Point mutations in a minibinder designed against a Filomicrobium histidine kinase

Target sequence (Filomicrobium histidine kinase, possibly a single domain): MSPLDDTPSPAIDLAFLQRYTLGDADLQKEILELFAAQLETSLGKLKSAETAQEWLRAAHTLKGSARTVGAGSLADSAQAAESISDPSDPDSRHKAFVVIEREAQAVAAFLSAHRP

Starting binder sequence (70 residues): MSKDLKEIAKEIEKIVKESKKKNYSGLEIALLVMRYVNEQVKKAKSEKKKKEIMELKDYFIKHIIPWDNN

This is the structural model for those sequences.
Amino acid sequence: MSPLDDTPSPAIDLAFLQRYTLGDADLQKEILELFAAQLETSLGKLKSAETAQEWLRAAHTLKGSARTVGAGSLADSAQAAESISDPSDPDSRHKAFVVIEREAQAVAAFLSAHRP
Amino acid sequence: MSKDLKEIAKEIEKIVKESKKKNYSGLEIALLVMRYVNEQVKKAKSEKKKKEIMELKDYFIKHIIPWDNN
């Protein structure tokens, strides 16, 4: 609930992504399509994780994917999930997953609005 | 496959191999591969060569990138 909600901090930093994709709109579109698919896969793996190892691998992958496309808040939630003190505990994983899911919903809404 | 395509394939293999050592996500590796491919497509002098380079990219994206298995 920061006053910065009206700043240029959308779910995906398109200016960052444009620089990383060298201003190539087709490359940007292709990467975002791959990211949307990867996001769904990563959320599924996090939700179904039954071990600390499964959880940590999925959180690490999501963090990397989110950073790649400029999804900073999602990447931060994945970093937090990677750093929980007891990843073997389902309740600890669930609490972190709720935060990730909220950030992922914001990203999915952004992607829907920007990819007609 | 021409020598240019062989060189491009080897560079893509190198990008993927080095990125795996750094534990980059499949998406990050895919972006790095696609950036490199985009540069090579811009340098290509014929539509045939551009298409061949894009097909090589598609092969790596579909078959080599470690999307969800480490």
């Amino acid at each position: 609930m920061s006053p910065l909600d009206d700043t240029p901090s959308p779910a995906i930093d398109l200016a960052f992504l444009q620089r990383y994709t060298l201003g190539d709109a087709d490359l940007q579109k292709e990467i975002l399509e791959l990211f949307a698919a990867q996001l769904e896969t990563s959320l599924g793996k996090l939700k179904s994780a039954e071990t600390a190892q499964e959880w940590l691998r999925a959180a690490h992958t999501l963090k990397g994917s989110a950073r790649t496309v400029g999804a900073g808040s999602l990447a931060d939630s994945a970093q937090a999930a990677e750093s929980i003190s007891d990843p073997s505990d389902p309740d600890s994983r669930h609490k972190a997953f709720v935060v990730i899911e909220r950030e992922a919903q914001a990203v999915a809404a952004f992607l829907s609005a920007h990819r007609p | 496959m021409s020598k240019d395509l062989k060189e491009i394939a080897k560079e893509i293999e190198k990008i993927v191999k080095e990125s795996k050592k750094k534990n980059y996500s499949g998406l990050e590796i895919a972006l790095l591969v696609m950036r490199y491919v985009n540069e090579q497509v811009k340098k290509a002098k014929s539509e045939k060569k551009k298409k061949e380079i894009m097909e090589l990219k598609d092969y790596f994206i579909k078959h080599i990138i470690p999307w969800d298995n480490n």

The site on the target was mostly helical. It combined hydrophobic side chains (Tyr20, Leu27, Ile31, Leu34 and Phe35) with polar ones such as Glu30, Gln38, Ser65, Thr68 and the loop residue Asp24. The starting binder faced it mainly with helix 2, assisted by helix 3 and loop residues. All structures and outcomes were computed, so the effects on binding, however reasonable, remain unmeasured predictions. Each mutant was compared with the template, the best design up to that point.

The binder mutation p.Glu28Gln was predicted to be harmful. In helix 2, Glu28 had rested against target Thr68, whereas the mutant could not be placed reliably on the target. That contact did not explain why exchanging an acid for an amide of similar size should matter.

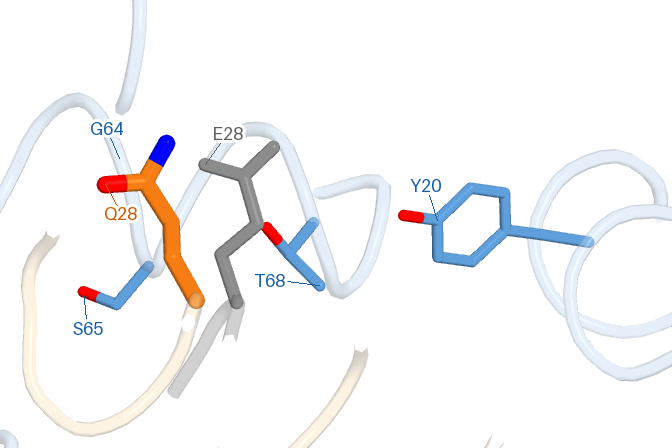
The p.Glu28Gln mutation beside target Tyr20, Gly64, Ser65 and Thr68, with the old side chain in gray, the new one in orange and target residues in blue. Dashes in these pictures mark polar contacts in a single prediction; the text follows the consensus of the predictions, so the two can differ.

With p.Met34Ala, also in helix 2, the modelled interface deteriorated. The methionine had lain across target Leu27, Glu30, Ile31 and Leu34, but alanine only grazed the first two. A potentially repulsive approach of binder Asp58 to target Glu30 also disappeared, though this apparently did not compensate for the lost hydrophobic packing.

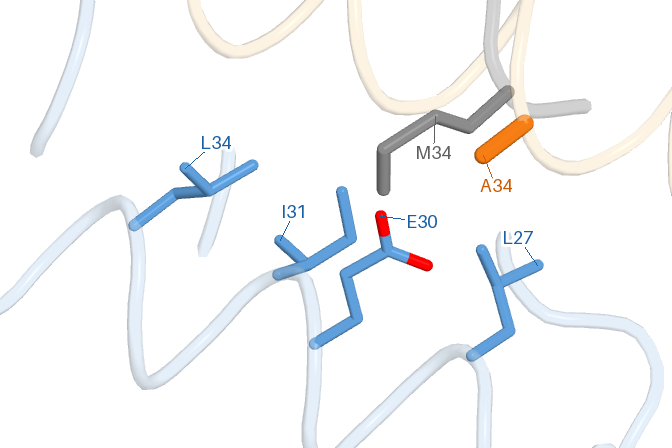
The p.Met34Ala mutation with target Leu27, Glu30, Ile31 and Leu34.

At the same position, p.Met34Asn brought a large predicted loss. No dependable binding geometry emerged. Asparagine is shorter than methionine and polar, so it probably could neither cover the target's leucines and isoleucine nor find hydrogen-bond partners among them.

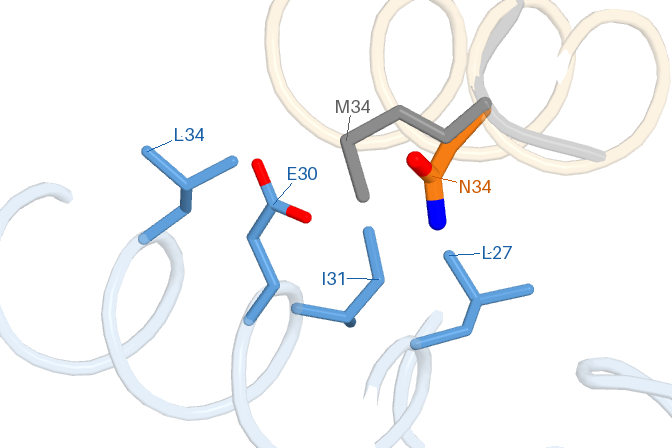
The p.Met34Asn variant, overlaid on the earlier design's pose, with target Leu27, Glu30, Ile31 and Leu34.

The p.Leu27Thr mutant was less likely to bind, by the model. Binder Leu27, in helix 2, had nestled among target Leu34, Phe35, Ser65 and Thr68. With threonine the placement of the binder became uncertain, perhaps because a shorter, hydroxyl-bearing side chain filled this space poorly.

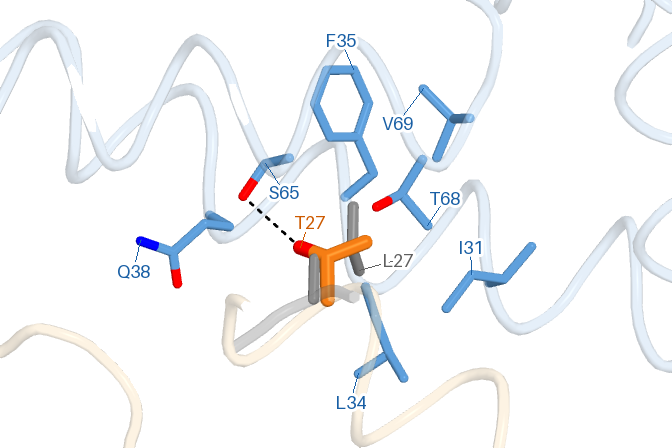
The p.Leu27Thr mutation with target Ile31, Leu34, Phe35, Ser65 and Thr68.

Lysine at that position, p.Leu27Lys, was predicted to be severely damaging. Again the complex was poorly defined. None of the leucine's partners was acidic, so a lysine there would presumably have paid for burying its charge without gaining a salt bridge.

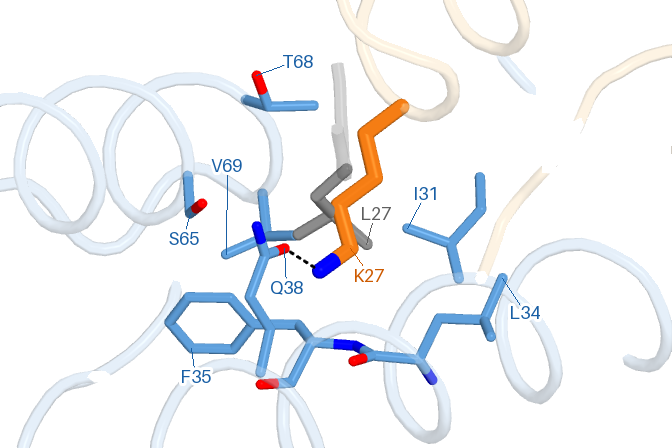
The p.Leu27Lys mutation among target Ile31, Leu34, Phe35, Ser65 and Thr68.

The helix 2 mutation p.Leu31Tyr gave a predicted loss. The leucine had contacted target Tyr20 and Ile31. Tyrosine kept Tyr20, added a hydrogen bond to its backbone and reached target Leu27, but no longer packed against target Ile31. The contacts offered no clear cause, although they showed that an extra hydrogen bond did not guarantee a better prediction.

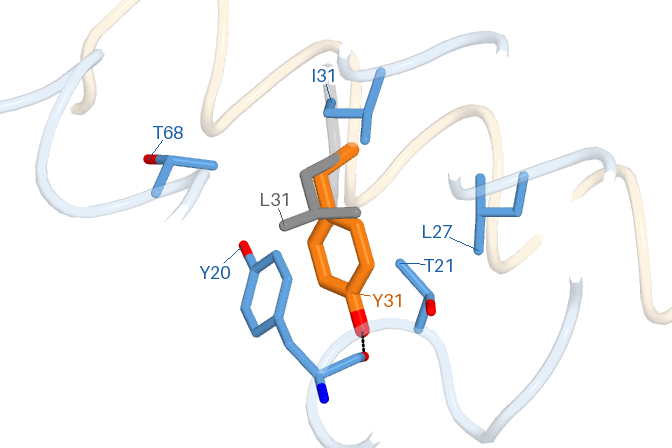
The p.Leu31Tyr mutation with target Tyr20, Thr21, Leu27 and Ile31.

Further along helix 2, p.Asn38Lys was predicted to be helpful. Asparagine had formed a hydrogen bond with target Asp24, whereas lysine lay against that residue and made a salt bridge with it. A long, positively charged side chain seemed well matched to this acidic loop position. The mutant became the template.

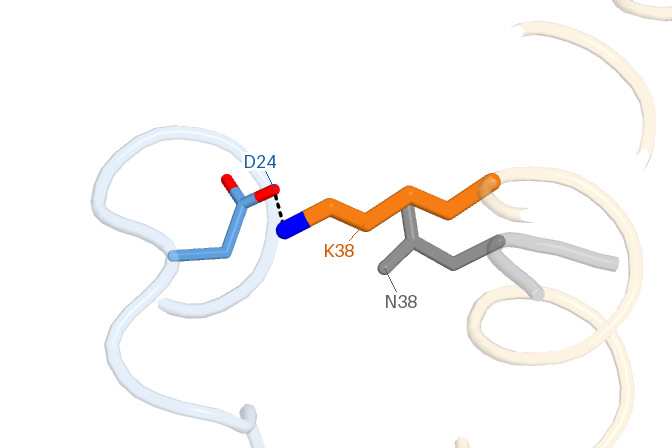
The p.Asn38Lys mutation beside target Asp24.

In helix 3, p.Lys57Tyr made the binder much less likely to bind, by the model. Lys57 had formed a salt bridge with target Glu30, and the tyrosine mutant had no trustworthy docked arrangement. Loss of the charge pair was a plausible cause, though the bulk of the ring may also have contributed.

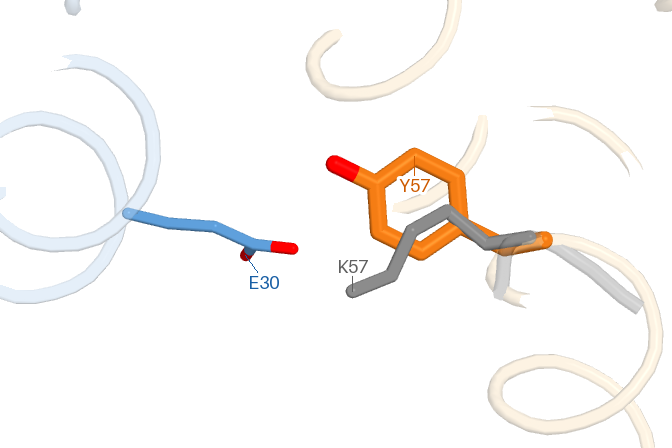
The p.Lys57Tyr variant, overlaid on the earlier design's pose, beside target Glu30.

For p.Leu27Gln, the predicted loss was large. In the current template, binder Leu27 touched target Ile31 as well as Leu34, Phe35, Ser65 and Thr68. Glutamine left the binder's position unresolved, consistent with a pocket that disfavored polar groups.

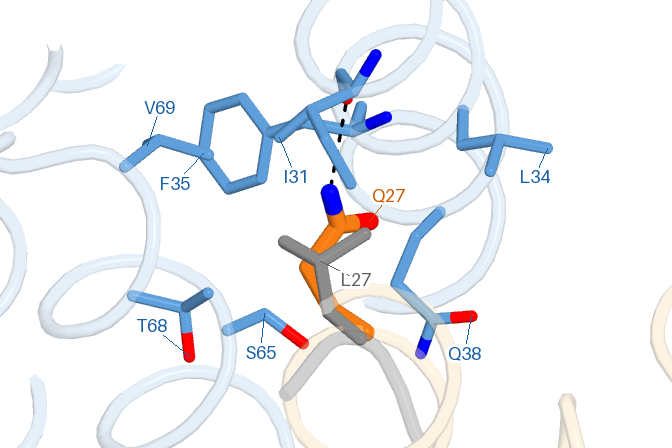
The p.Leu27Gln mutation with target Ile31, Leu34, Phe35, Ser65 and Thr68.

The p.Leu31Gln mutation was predicted to be very harmful. Binder Leu31 had been sitting against target Tyr20, Leu27 and Ile31, and the model could not settle the mutant on the target. A flexible amide was probably a poor substitute on this aromatic and aliphatic surface.

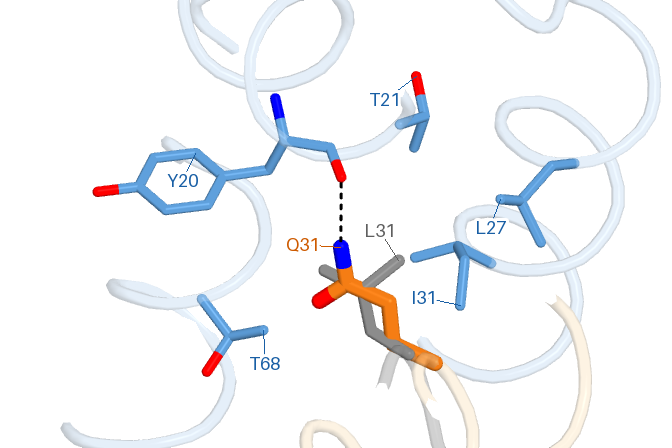
The p.Leu31Gln mutation near target Tyr20, Thr21, Leu27 and Ile31.

In the binder's C-terminal loop, p.Trp67His caused the modelled interface to deteriorate. Tryptophan had leaned on target Gln38, which histidine scarcely reached. The smaller ring presumably covered too little of the target.

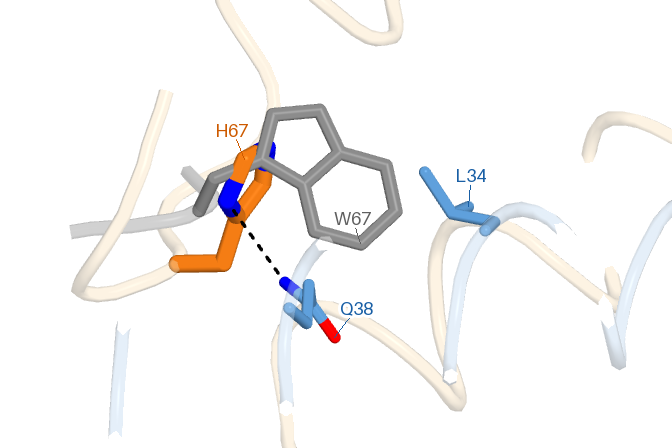
The p.Trp67His mutation with target Leu34 and Gln38.

The p.Leu27Lys mutation, repeated on the template containing Lys38, again produced a large predicted loss. In place of the leucine's packing with target Ile31, Leu34, Phe35, Ser65 and Thr68, there was no credible complex. The salt bridge gained at position 38 evidently could not offset a charge in this pocket.

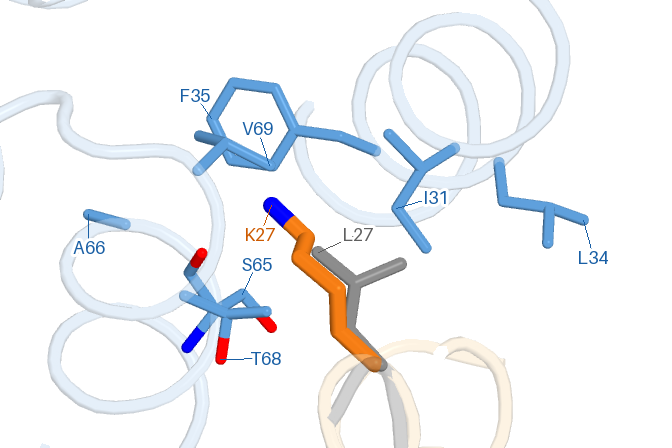
The p.Leu27Lys variant, overlaid on the earlier design's pose, with target Ile31, Leu34, Phe35, Ser65 and Thr68.

The model rated the p.Leu31His mutant far less likely to bind. The leucine had met target Tyr20, Leu27 and Ile31, but with histidine the binding mode was indeterminate. Together with glutamine and tyrosine, this suggested that polar atoms were unwelcome here, even as part of a ring.

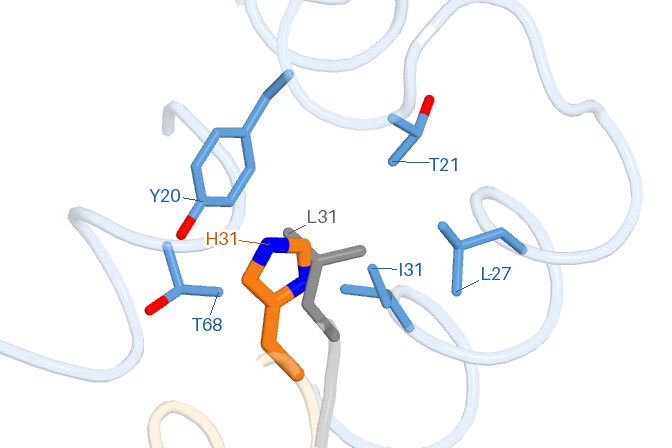
The p.Leu31His mutation near target Tyr20, Thr21, Leu27 and Ile31.

With p.Glu28Trp, the modelled interface improved. In this template the glutamate had only brushed target Thr68, whereas tryptophan packed against both Thr68 and Tyr20. Its broad indole ring probably buried surface that neither glutamate nor glutamine could cover. This mutant, retaining Lys38, became the template.

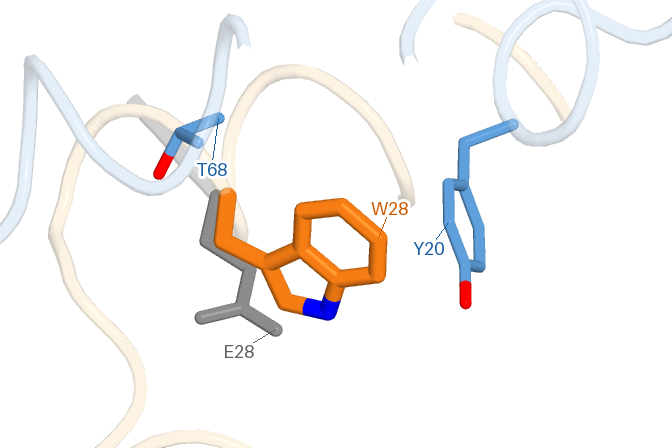
The p.Glu28Trp mutation with target Tyr20 and Thr68.

The p.Leu31Phe mutation was predicted to be advantageous. Phenylalanine preserved the leucine's contacts with target Tyr20 and Leu27 and extended to Thr21. Elsewhere, binder Met34 lost contact with target Leu27, and binder Arg35 with target Leu22. A larger, wholly nonpolar ring appeared to suit the surface. Tyrosine's hydroxyl might explain its different outcome, but it had been tested on an earlier template, so the comparison was imperfect. Phe31 was carried forward with Trp28 and Lys38.

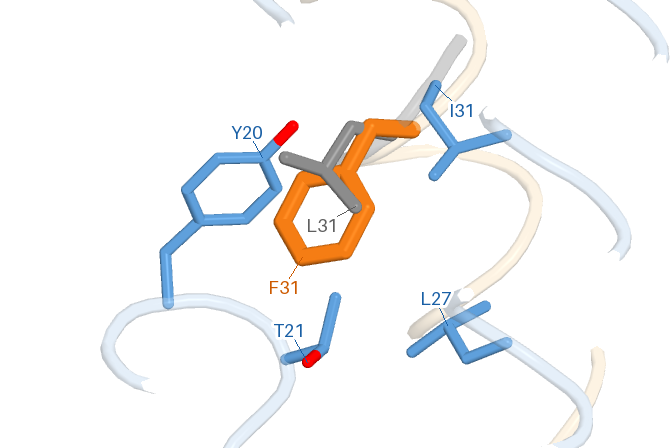
The p.Leu31Phe mutation with target Tyr20, Thr21, Leu27 and Ile31.

The p.Leu27Val mutation was predicted to be damaging. Valine retained the contacts with target Ile31, Ser65 and Thr68 but lost Leu34 and Phe35. A salt bridge that binder Lys38 made with target Asp26 in the template was also lost. Hydrophobicity alone therefore seemed insufficient without the length to span the pocket.

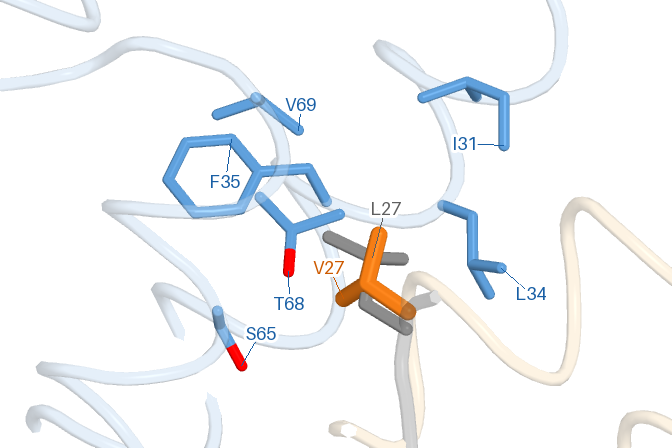
The p.Leu27Val mutation among target Ile31, Leu34, Phe35, Ser65 and Thr68.

The p.Leu27Met mutation was predicted to be harmless, with no clear benefit. Methionine kept all of the leucine's partners and added target Gln38, while binder Asp68 switched its salt bridge from target Lys45 to Arg57. A nonpolar side chain with enough reach could apparently stand in for leucine. The template was left unchanged.

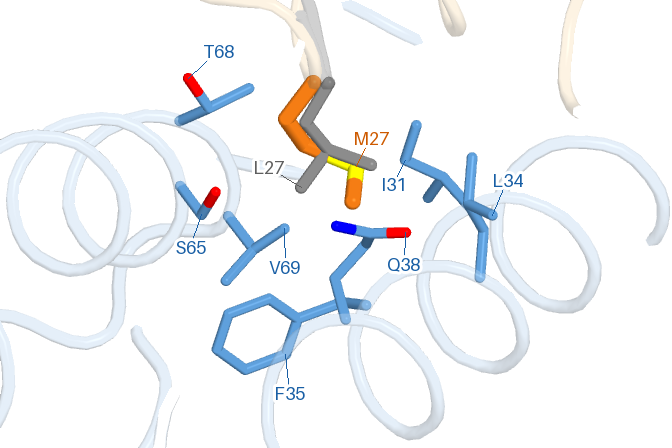
The p.Leu27Met mutation with target Ile31, Leu34, Phe35, Gln38, Ser65 and Thr68.

The best design overall combined p.Glu28Trp, p.Leu31Phe and p.Asn38Lys. It showed a large predicted gain over the starting binder, and its interface was modelled with confidence.

Final binder sequence: MSKDLKEIAKEIEKIVKESKKKNYSGLWIAFLVMRYVKEQVKKAKSEKKKKEIMELKDYFIKHIIPWDNN

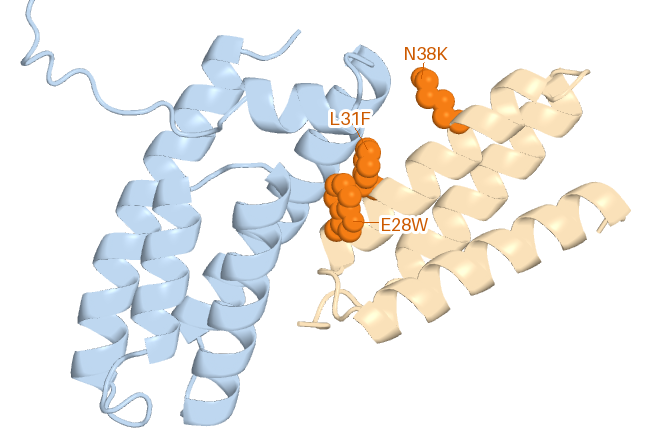
The whole final complex, with the target in pale blue, the binder in pale orange and the side chains that differ from the start as orange spheres.

Overall, the predictions favored a nonpolar face on binder helix 2. Position 27 called for leucine or methionine, long enough to reach target Leu34 and Phe35. Tryptophan was preferred at position 28, against target Tyr20 and Thr68, and phenylalanine at position 31, against target Tyr20, Thr21 and Leu27. Methionine at position 34 covered target Glu30, Ile31 and Leu34.

Around this face, the predictions favored positive charges opposite the target's acids, with binder Lys38 paired to Asp24 and Asp26, and binder Lys57 to Glu30. They also favored the large ring of binder Trp67 against target Gln38. Binder Ser25, Arg35, Ile61, Asp68 and Asn70 made further contacts but were not varied. The changes to avoid, by the model, were polar side chains at binder positions 27, 31 and 34, a charge at 27, smaller side chains at 27, 34 and 67, and replacement of Lys57 with an uncharged ring.